The binder covers a patch on a C-type cytochrome from Rhodocyclales where helices, edged by loops and a little strand, present a mix of greasy and charged side chains. It is a minibinder of 65 residues folded into three helices. Every structure here is modeled, and every verdict on binding is a prediction drawn from those models, with nothing measured.

Target sequence: MPLTATKRLRRLLATLALATGPALANEVADPNVVVDTSALAPLTASTPAGNPYRGQARAIEIGRNAFNQACARCHGVDAVNKGQVGPDLLRMDRACSRIADPSIRELCVLDNDDFFLKSVQDGKIRVGVVHMPAWKEVLSPAAIWTIRSFLESRRP

Starting binder sequence: MKTLEEVLEEAFENLKKIPKKPSKEDIKAGIDALAKLLEDNGVDSDEHNTRVYFKTLLIEVMKER

Predicted complex (target, then binder):
């Protein structure tokens, strides 16, 4: 059955190749974006790995507002992708949902959480490719987790 | 040189060795190993795509178990 897995990979890879567009502009993180997370439990050294605000209605509300302030220009209002410069942010979580084993699915989600935080903090910079600015000087980790929580709520 | 598909098939065979109940560290190591295998064979892949490839491979390994 290993050849069956390879055939599935070929199909998935072909669909992934379709979304590349040319870079048109360099973006800079808007220093005037302010996200107030004081209503949420503060992050501490003992906070577990992953998104500590997952599923919290208040965090989702804060995250929606933060997303639309900081992210929507490139990723679409409310993360609705209409062919904007930035990719459809909901795709990564769809992959994890296909993992049947709940403990392995959780590890998949934790990897997505870590990657999301790093990507938002550090940005994505490549010559000739649309890049995402680094947000670590503007958005706190708590703010980023509210945005993550909002995006997770958008998954049907 | 190897194609992306040949690299991913090799990566699939290597990933069959992952523990039946992998740890977070096992997942990170698997992703890093795939990234290195792609790089060593001259296959261009950013971090996002490498993670998507890895998770696809992991799904297929789990189905064989």
């Amino acid at each position: 059955m290993p050849l069956t897995a390879t055939k599935r990979l070929r199909r998935l890879l072909a669909t992934l190749a379709l979304a590349t567009g040319p870079a048109l502009a360099n973006e800079v993180a808007d220093p005037n974006v302010v996200v107030d997370t004081s209503a949420l439990a503060p992050l501490t050294a003992s906070t577990p790995a992953g998104n500590p605000y997952r599923g919290q209605a208040r965090a989702i509300e804060i995250g929606r507002n933060a997303f639309n302030q900081a992210c929507a220009r490139c990723h679409g209002v409310d993360a609705v992708n209409k062919g904007q410069v930035g990719p459809d942010l909901l795709r990564m979580d769809r992959a994890c949902s296909r993992i049947a084993d709940p403990s392995i699915r959780e590890l998949c989600v934790l990897d997505n959480d870590d990657f999301f935080l790093k990507s938002v903090q550090d940005g994505k910079i490549r010559v000739g490719v649309v890049h995402m600015p680094a947000w670590k000087e503007v958005l706190s980790p708590a703010a980023i987790w509210t945005i993550r929580s909002f995006l997770e709520s958008r998954r049907p | 040189m190897k194609t992306l598909e040949e690299v991913l098939e090799e990566a699939f065979e290597n990933l069959k060795k992952i523990p039946k109940k992998p740890s977070k560290e096992d997942i990170k190591a698997g992703i890093d190993a795939l990234a290195k295998l792609l790089e060593d064979n001259g296959v261009d892949s950013d971090e996002h795509n490498t993670r998507v490839y890895f998770k696809t491979l992991l799904i297929e390994v789990m189905k064989e178990r």

Each design makes replacements in the best design so far, which is initially the starting binder. Replacements carry forward only when a design comes out ahead.

What does Glu13→Asp/Glu47→Phe do? The binder's Glu13, in helix 1, has no steady contact with the target, while Glu47, in helix 3, rests against target Phe115.

Result: The pair is disfavored by the calculation. The model cannot place this binder with confidence, so no contacts explain the setback, and neither replacement can be blamed alone.

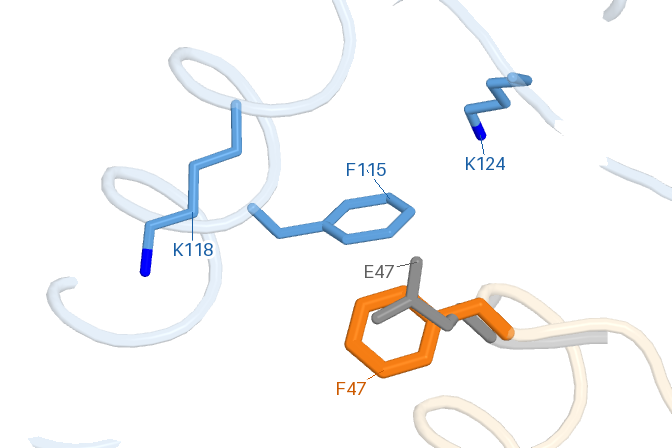
Glu47→Phe with target Phe115, Lys118 and Lys124; the old side chain is gray, the new one orange and the target's residues blue. Only one of the repeated predictions is pictured each time, with dashes for its possible hydrogen bonds; only those that persist from model to model count as bonds in the text.

How does Thr56→Ile fare? This helix 3 threonine lies against Leu12, in a leucine-rich stretch near the target's N-terminus.

Result: The prediction hardly moves. Ile56 still touches Leu12. Binder Lys21 gains a salt bridge to target Asp101, while contacts with target Met92, Ile99 and Asp111 drop away. A greasier side chain here seems to bring no net benefit.

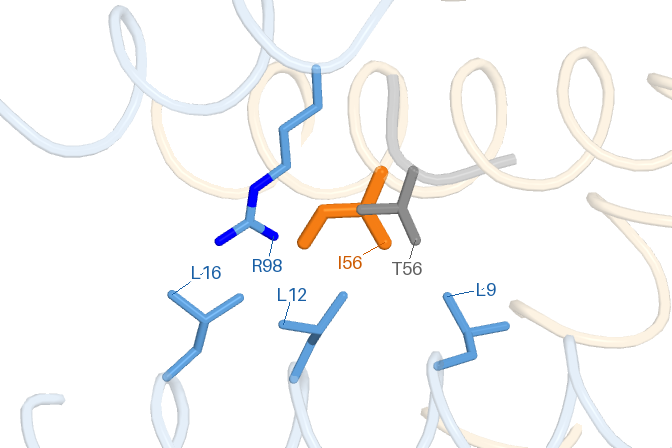
Thr56→Ile with target Leu9, Leu12, Leu16 and Arg98.

What about Glu13→Ala, which removes a negative charge from a helix 1 position with no steady partner on the target?

Result: It comes out about level. Ala13 finds no partner either, which probably explains why. Elsewhere, binder Ile59 trades target Ile99 for Ala95.

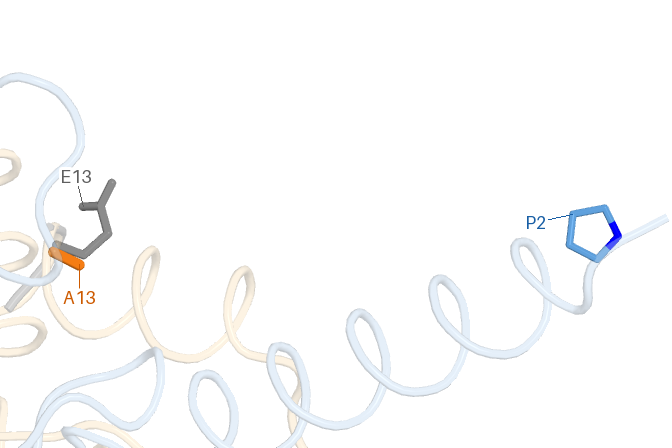
Glu13→Ala with target Pro2.

What happens with Leu8→Lys/Thr56→Ile? Binder Leu8, in helix 1, leans on target Leu13, and Thr56 on target Leu12.

Result: Predicted binding is essentially unchanged. The binder shifts, neither new residue holds a steady contact, and binder Leu58 meets target Ile104. The contacts with those N-terminal leucines may be dispensable, or the new pose may compensate.

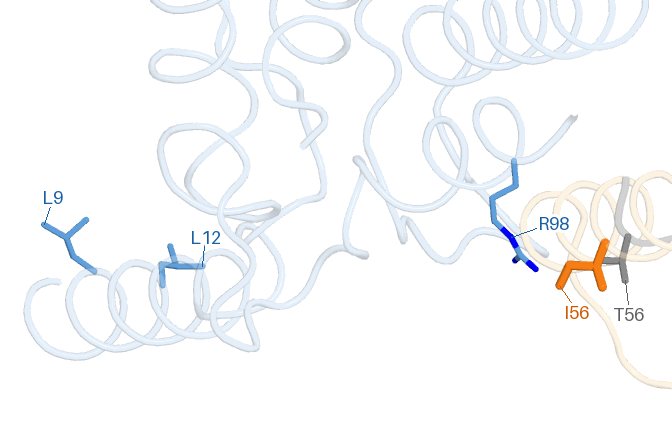
Thr56→Ile, one of the paired replacements, with target Leu9, Leu12 and Arg98.

How does the calculation treat Lys24→Ala? This helix 2 lysine only grazes target Ala49, Leu107 and Asp114.

Result: It is neither favored nor disfavored. Ala24 just brushes Leu107, suggesting that the long, charged side chain contributes little.

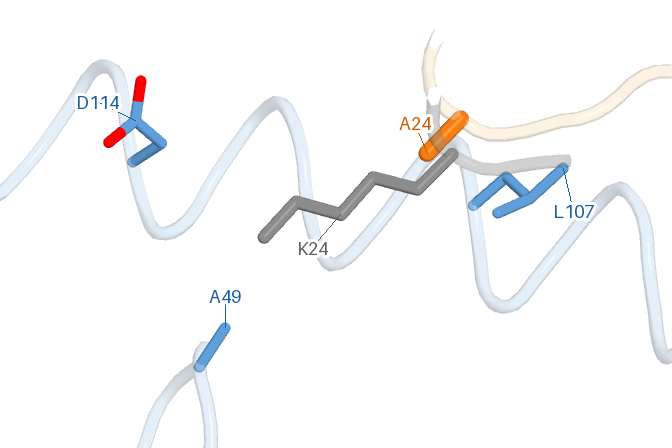
Lys24→Ala with target Ala49, Leu107 and Asp114.

What comes of Glu64→Trp? The glutamate sits near the end of helix 3 and makes no lasting contact with the target.

Result: The two designs rank about the same. Trp64 makes no lasting contact either, and a large ring presumably helps only where it has a surface to lie on.

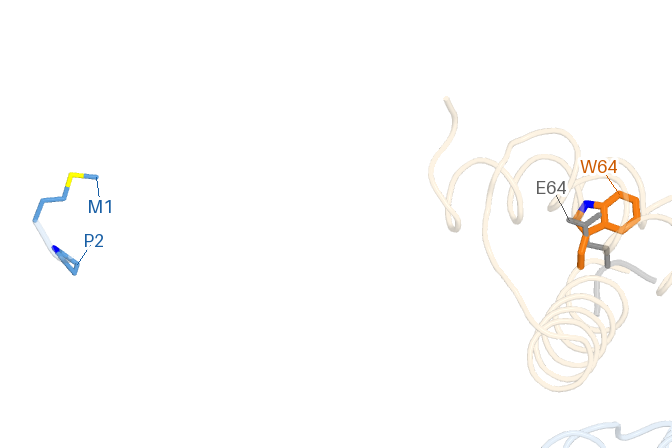
Glu64→Trp with target Met1 and Pro2.

Where does Glu13→Lys land? It reverses the charge of the helix 1 glutamate that lacks a steady target contact.

Result: The calculation shows no real preference. Lys13 stays unengaged, although binder Lys21 pairs with target Asp101 and binder Ile59 reaches target Ala95. With alanine also neutral in the ranking, charge at position 13 appears unimportant.

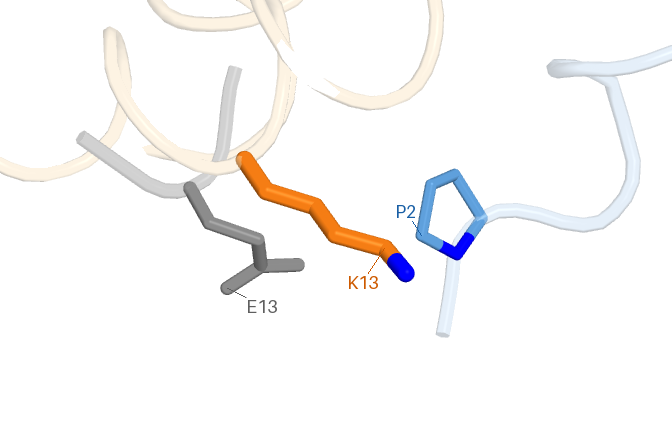
Glu13→Lys with target Pro2.

What is the effect of His48→Asp? The histidine, early in helix 3, sits against target Met92 and Phe115.

Result: Predicted binding holds steady. Asp48 keeps Phe115, gives up Met92 and forms a salt bridge with target Lys124, while binder Glu47 pairs with target Lys118. The new charge pairs may merely offset packing lost here and elsewhere.

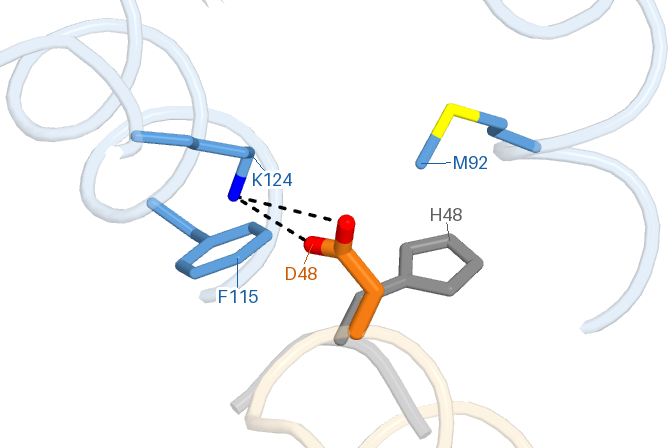
His48→Asp with target Met92, Phe115 and Lys124.

How does Thr56→Phe compare? It puts an aromatic ring where the helix 3 threonine touches target Leu12.

Result: It roughly ties with the best design so far, still the starting binder. Phe56 spreads across target Leu12, Leu16 and Arg98, but binder His48 loses its packing on target Met92, and binder Arg51 on target Asp111. As with isoleucine, local gains may be canceled by losses along the helix.

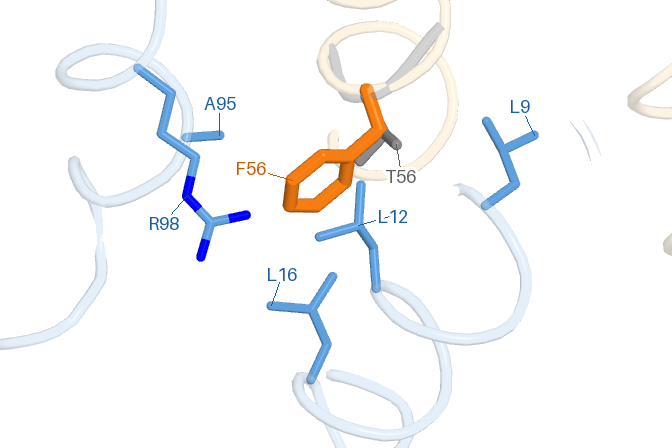
Thr56→Phe with target Leu9, Leu12, Leu16, Ala95 and Arg98.

What does Met62→Phe do? This methionine, late in helix 3, rests on target Ile104.

Result: It is predicted to strengthen binding greatly, and Phe62 carries forward. The ring stays on Ile104. Binder Asn49 now hydrogen-bonds to target Arg91, Val52 packs against that arginine, and binder Leu58 meets target Ile99, while His48 and Arg51 shed some packing. A side chain less flexible than methionine plausibly seats the whole helix better.

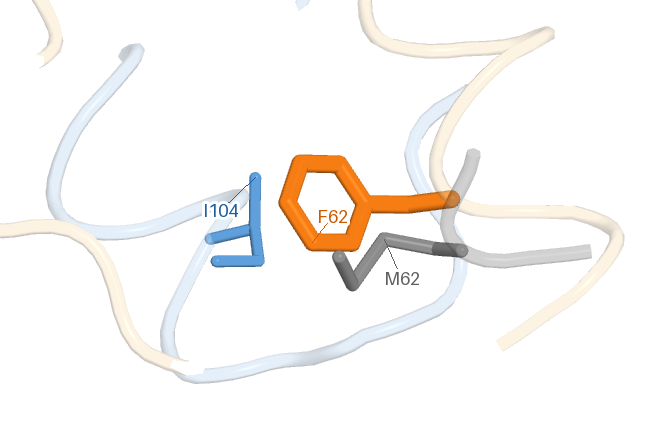
Met62→Phe with target Ile104.

What about His48→Glu? In the best design so far, this helix 3 histidine touches target Pro87 and Phe115.

Result: The design comes out ahead in the prediction, and Glu48 is kept. It lies against target Arg91, Met92 and Phe115 and forms a salt bridge with Arg91. Glutamate's extra carbon may give it reach that aspartate lacks, though aspartate's result comes from a binder without Phe62.

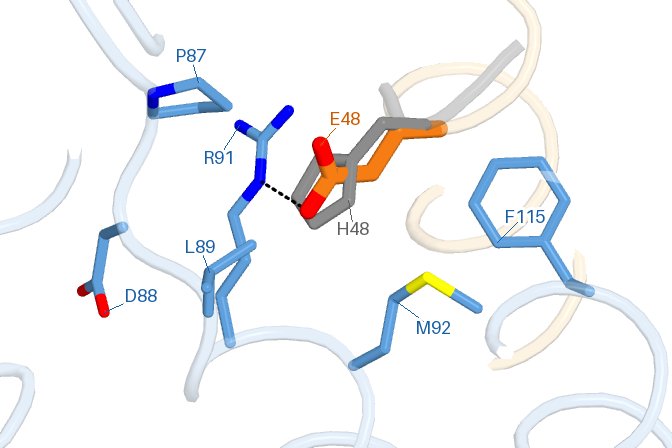
His48→Glu with target Pro87, Asp88, Leu89, Arg91, Met92 and Phe115.

How does Ile27→Leu fare? The isoleucine extends from helix 2 to target Leu107.

Result: The prediction is about the same, so Ile27 stays. Leu27 keeps the contact, while binder Glu48 slips off target Met92. Either isomer seems able to cover this nonpolar spot.

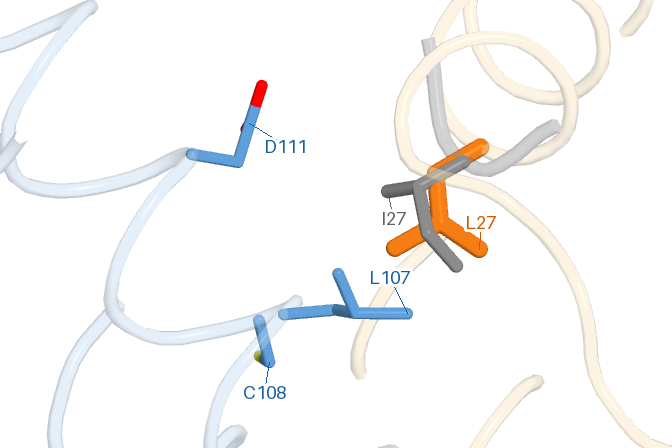
Ile27→Leu with target Leu107, Cys108 and Asp111.

What happens with Asp46→Thr/Ile59→Asn? Binder Asp46, in the loop before helix 3, skims target Arg126, and Ile59, within that helix, leans on target Arg98.

Result: This design is predicted to bind more tightly, and both replacements carry forward. Thr46 lightly touches Arg91 and Arg126, and Asn59 settles against target Ile99. Binder Leu58 moves from Ile99 to target Ile104, binder Lys55 hydrogen-bonds to the backbone of target Cys108, and Glu48 loses its salt bridge. The gain may reflect a resettled helix, but it cannot be assigned to either replacement alone.

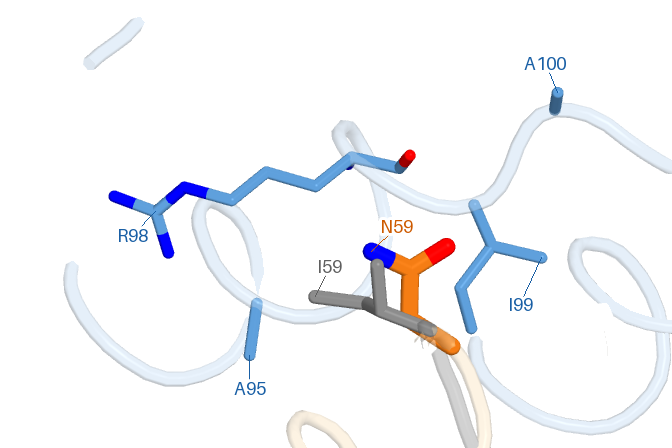
Ile59→Asn with target Ala95, Arg98, Ile99 and Ala100.

Where does Leu58→Phe land? The leucine, in helix 3, now sits against target Ile104.

Result: It falls far behind in the prediction. Phe58 still touches Ile104, but binder Ile27 loses target Leu107. The ring may fit poorly in a space suited to leucine, nudging helix 2 away from the target.

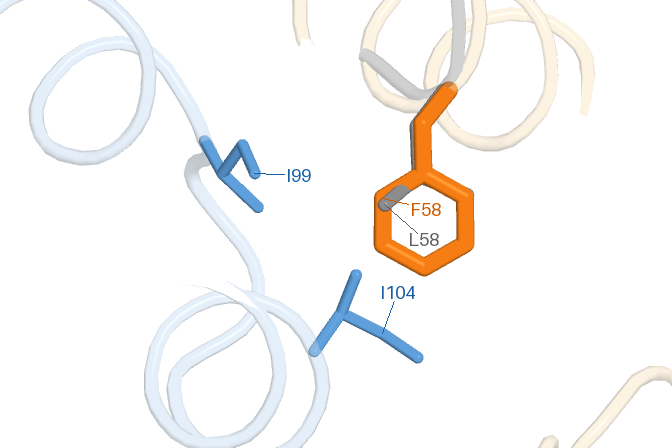
Leu58→Phe with target Ile99 and Ile104, the old binder laid onto the new pose.

What comes of Arg51→His? This helix 3 arginine lies along target Met92 and Phe115 and forms a salt bridge with target Asp111.

Result: The calculation rates the two about equally, and Arg51 remains. His51 keeps both packing partners and hydrogen-bonds to Asp111, though binder Lys55 loses its bond to the target backbone. Histidine appears to cover both of arginine's roles, nonpolar and polar.

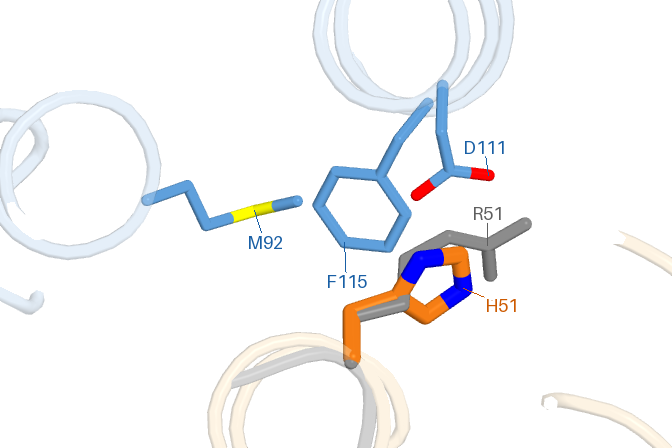
Arg51→His with target Met92, Asp111 and Phe115, the old binder laid onto the new pose.

How does the calculation treat Leu58→Lys? It puts a lysine in place of the helix 3 leucine that contacts target Ile104.

Result: The replacement is predicted to weaken binding sharply. No reliable pose emerges, so there are no contacts to inspect. A likely reason is the cost of pulling a charged group out of water and against a nonpolar surface.

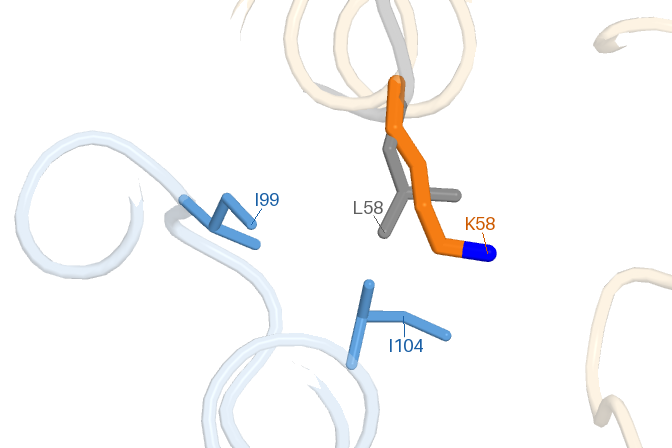
Leu58→Lys with target Ile99 and Ile104, the variant laid onto the earlier design's pose.

What is the effect of Phe62→Leu? The ring, late in helix 3, rests on target Ile104.

Result: Predicted binding changes little, and Phe62 stays. Leu62 holds on to Ile104 as binder Leu58 loses it. Glu48 regains its salt bridge to target Arg91, and Arg51 packs against target Asp111. Aromaticity therefore seems unnecessary at this stage, with a branched nonpolar side chain serving about as well.

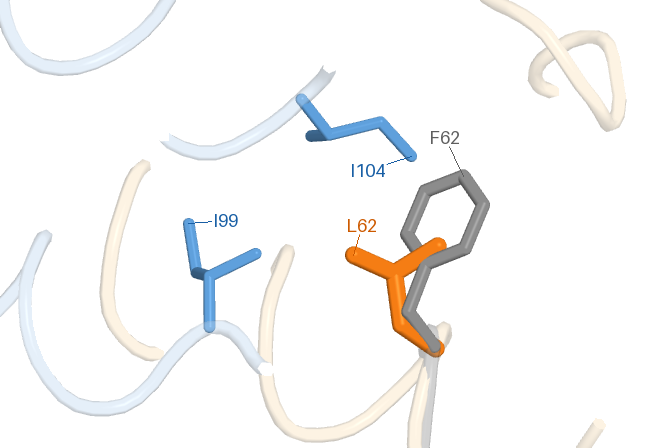
Phe62→Leu with target Ile99 and Ile104, the old binder laid onto the new pose.

How does Arg51→Met compare? The helix 3 arginine touches target Met92 and Phe115 and pairs its charge with target Asp111.

Result: It is strongly disfavored by the calculation, which settles on no trustworthy pose. Methionine offers a long nonpolar chain but cannot donate a hydrogen bond. Since histidine is tolerated, the probable loss is a polar partner for Asp111.

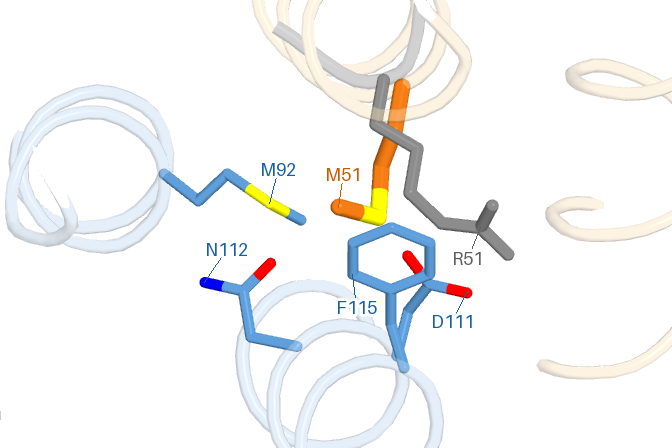
Arg51→Met with target Met92, Asp111, Asn112 and Phe115, the variant laid onto the earlier design's pose.

The best design overall carries Asp46→Thr/His48→Glu/Ile59→Asn/Met62→Phe. It is predicted to bind far more tightly than the starting binder, and its interface is modeled with confidence.

Final binder sequence: MKTLEEVLEEAFENLKKIPKKPSKEDIKAGIDALAKLLEDNGVDSTEENTRVYFKTLLNEVFKER

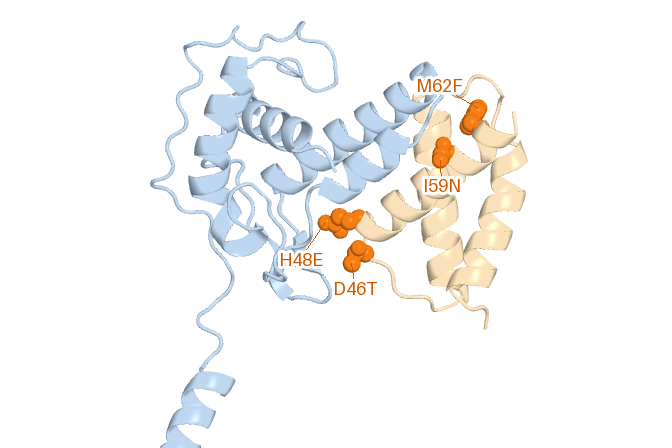
The whole final complex, with the target pale blue, the binder pale orange and the side chains that differ from the start as orange spheres.

The predictions favor a binder that lays helix 3 along the target's helical patch. At one end, they favor nonpolar cover for target Ile104 and Leu107: Pro22, isoleucine or leucine at 27, Leu58, and phenylalanine or leucine at 62. In the middle, binder Lys55 engages target Cys108, Asp111 and Asn112, while position 51 does best with arginine or histidine, which pack on target Met92 and Phe115 and also bond to Asp111. At the other end, binder Glu47 and Glu48 meet Phe115, and Asn49 and Val52 meet target Arg91. Glutamate is preferred to histidine at 48, and Thr46 and Asn59 are supported only as a pair. The roles of positions 22, 49, 52 and 55 rest on modeled contacts alone.

The predictions argue against a ring or a lysine at 58, a side chain without a hydrogen-bond donor at 51, and the combination of Asp13 with Phe47. They show no reward for the single replacements at peripheral positions 13, 24 and 64, or for added grease at 56 facing the target's N-terminal leucines, which lie outside the final interface.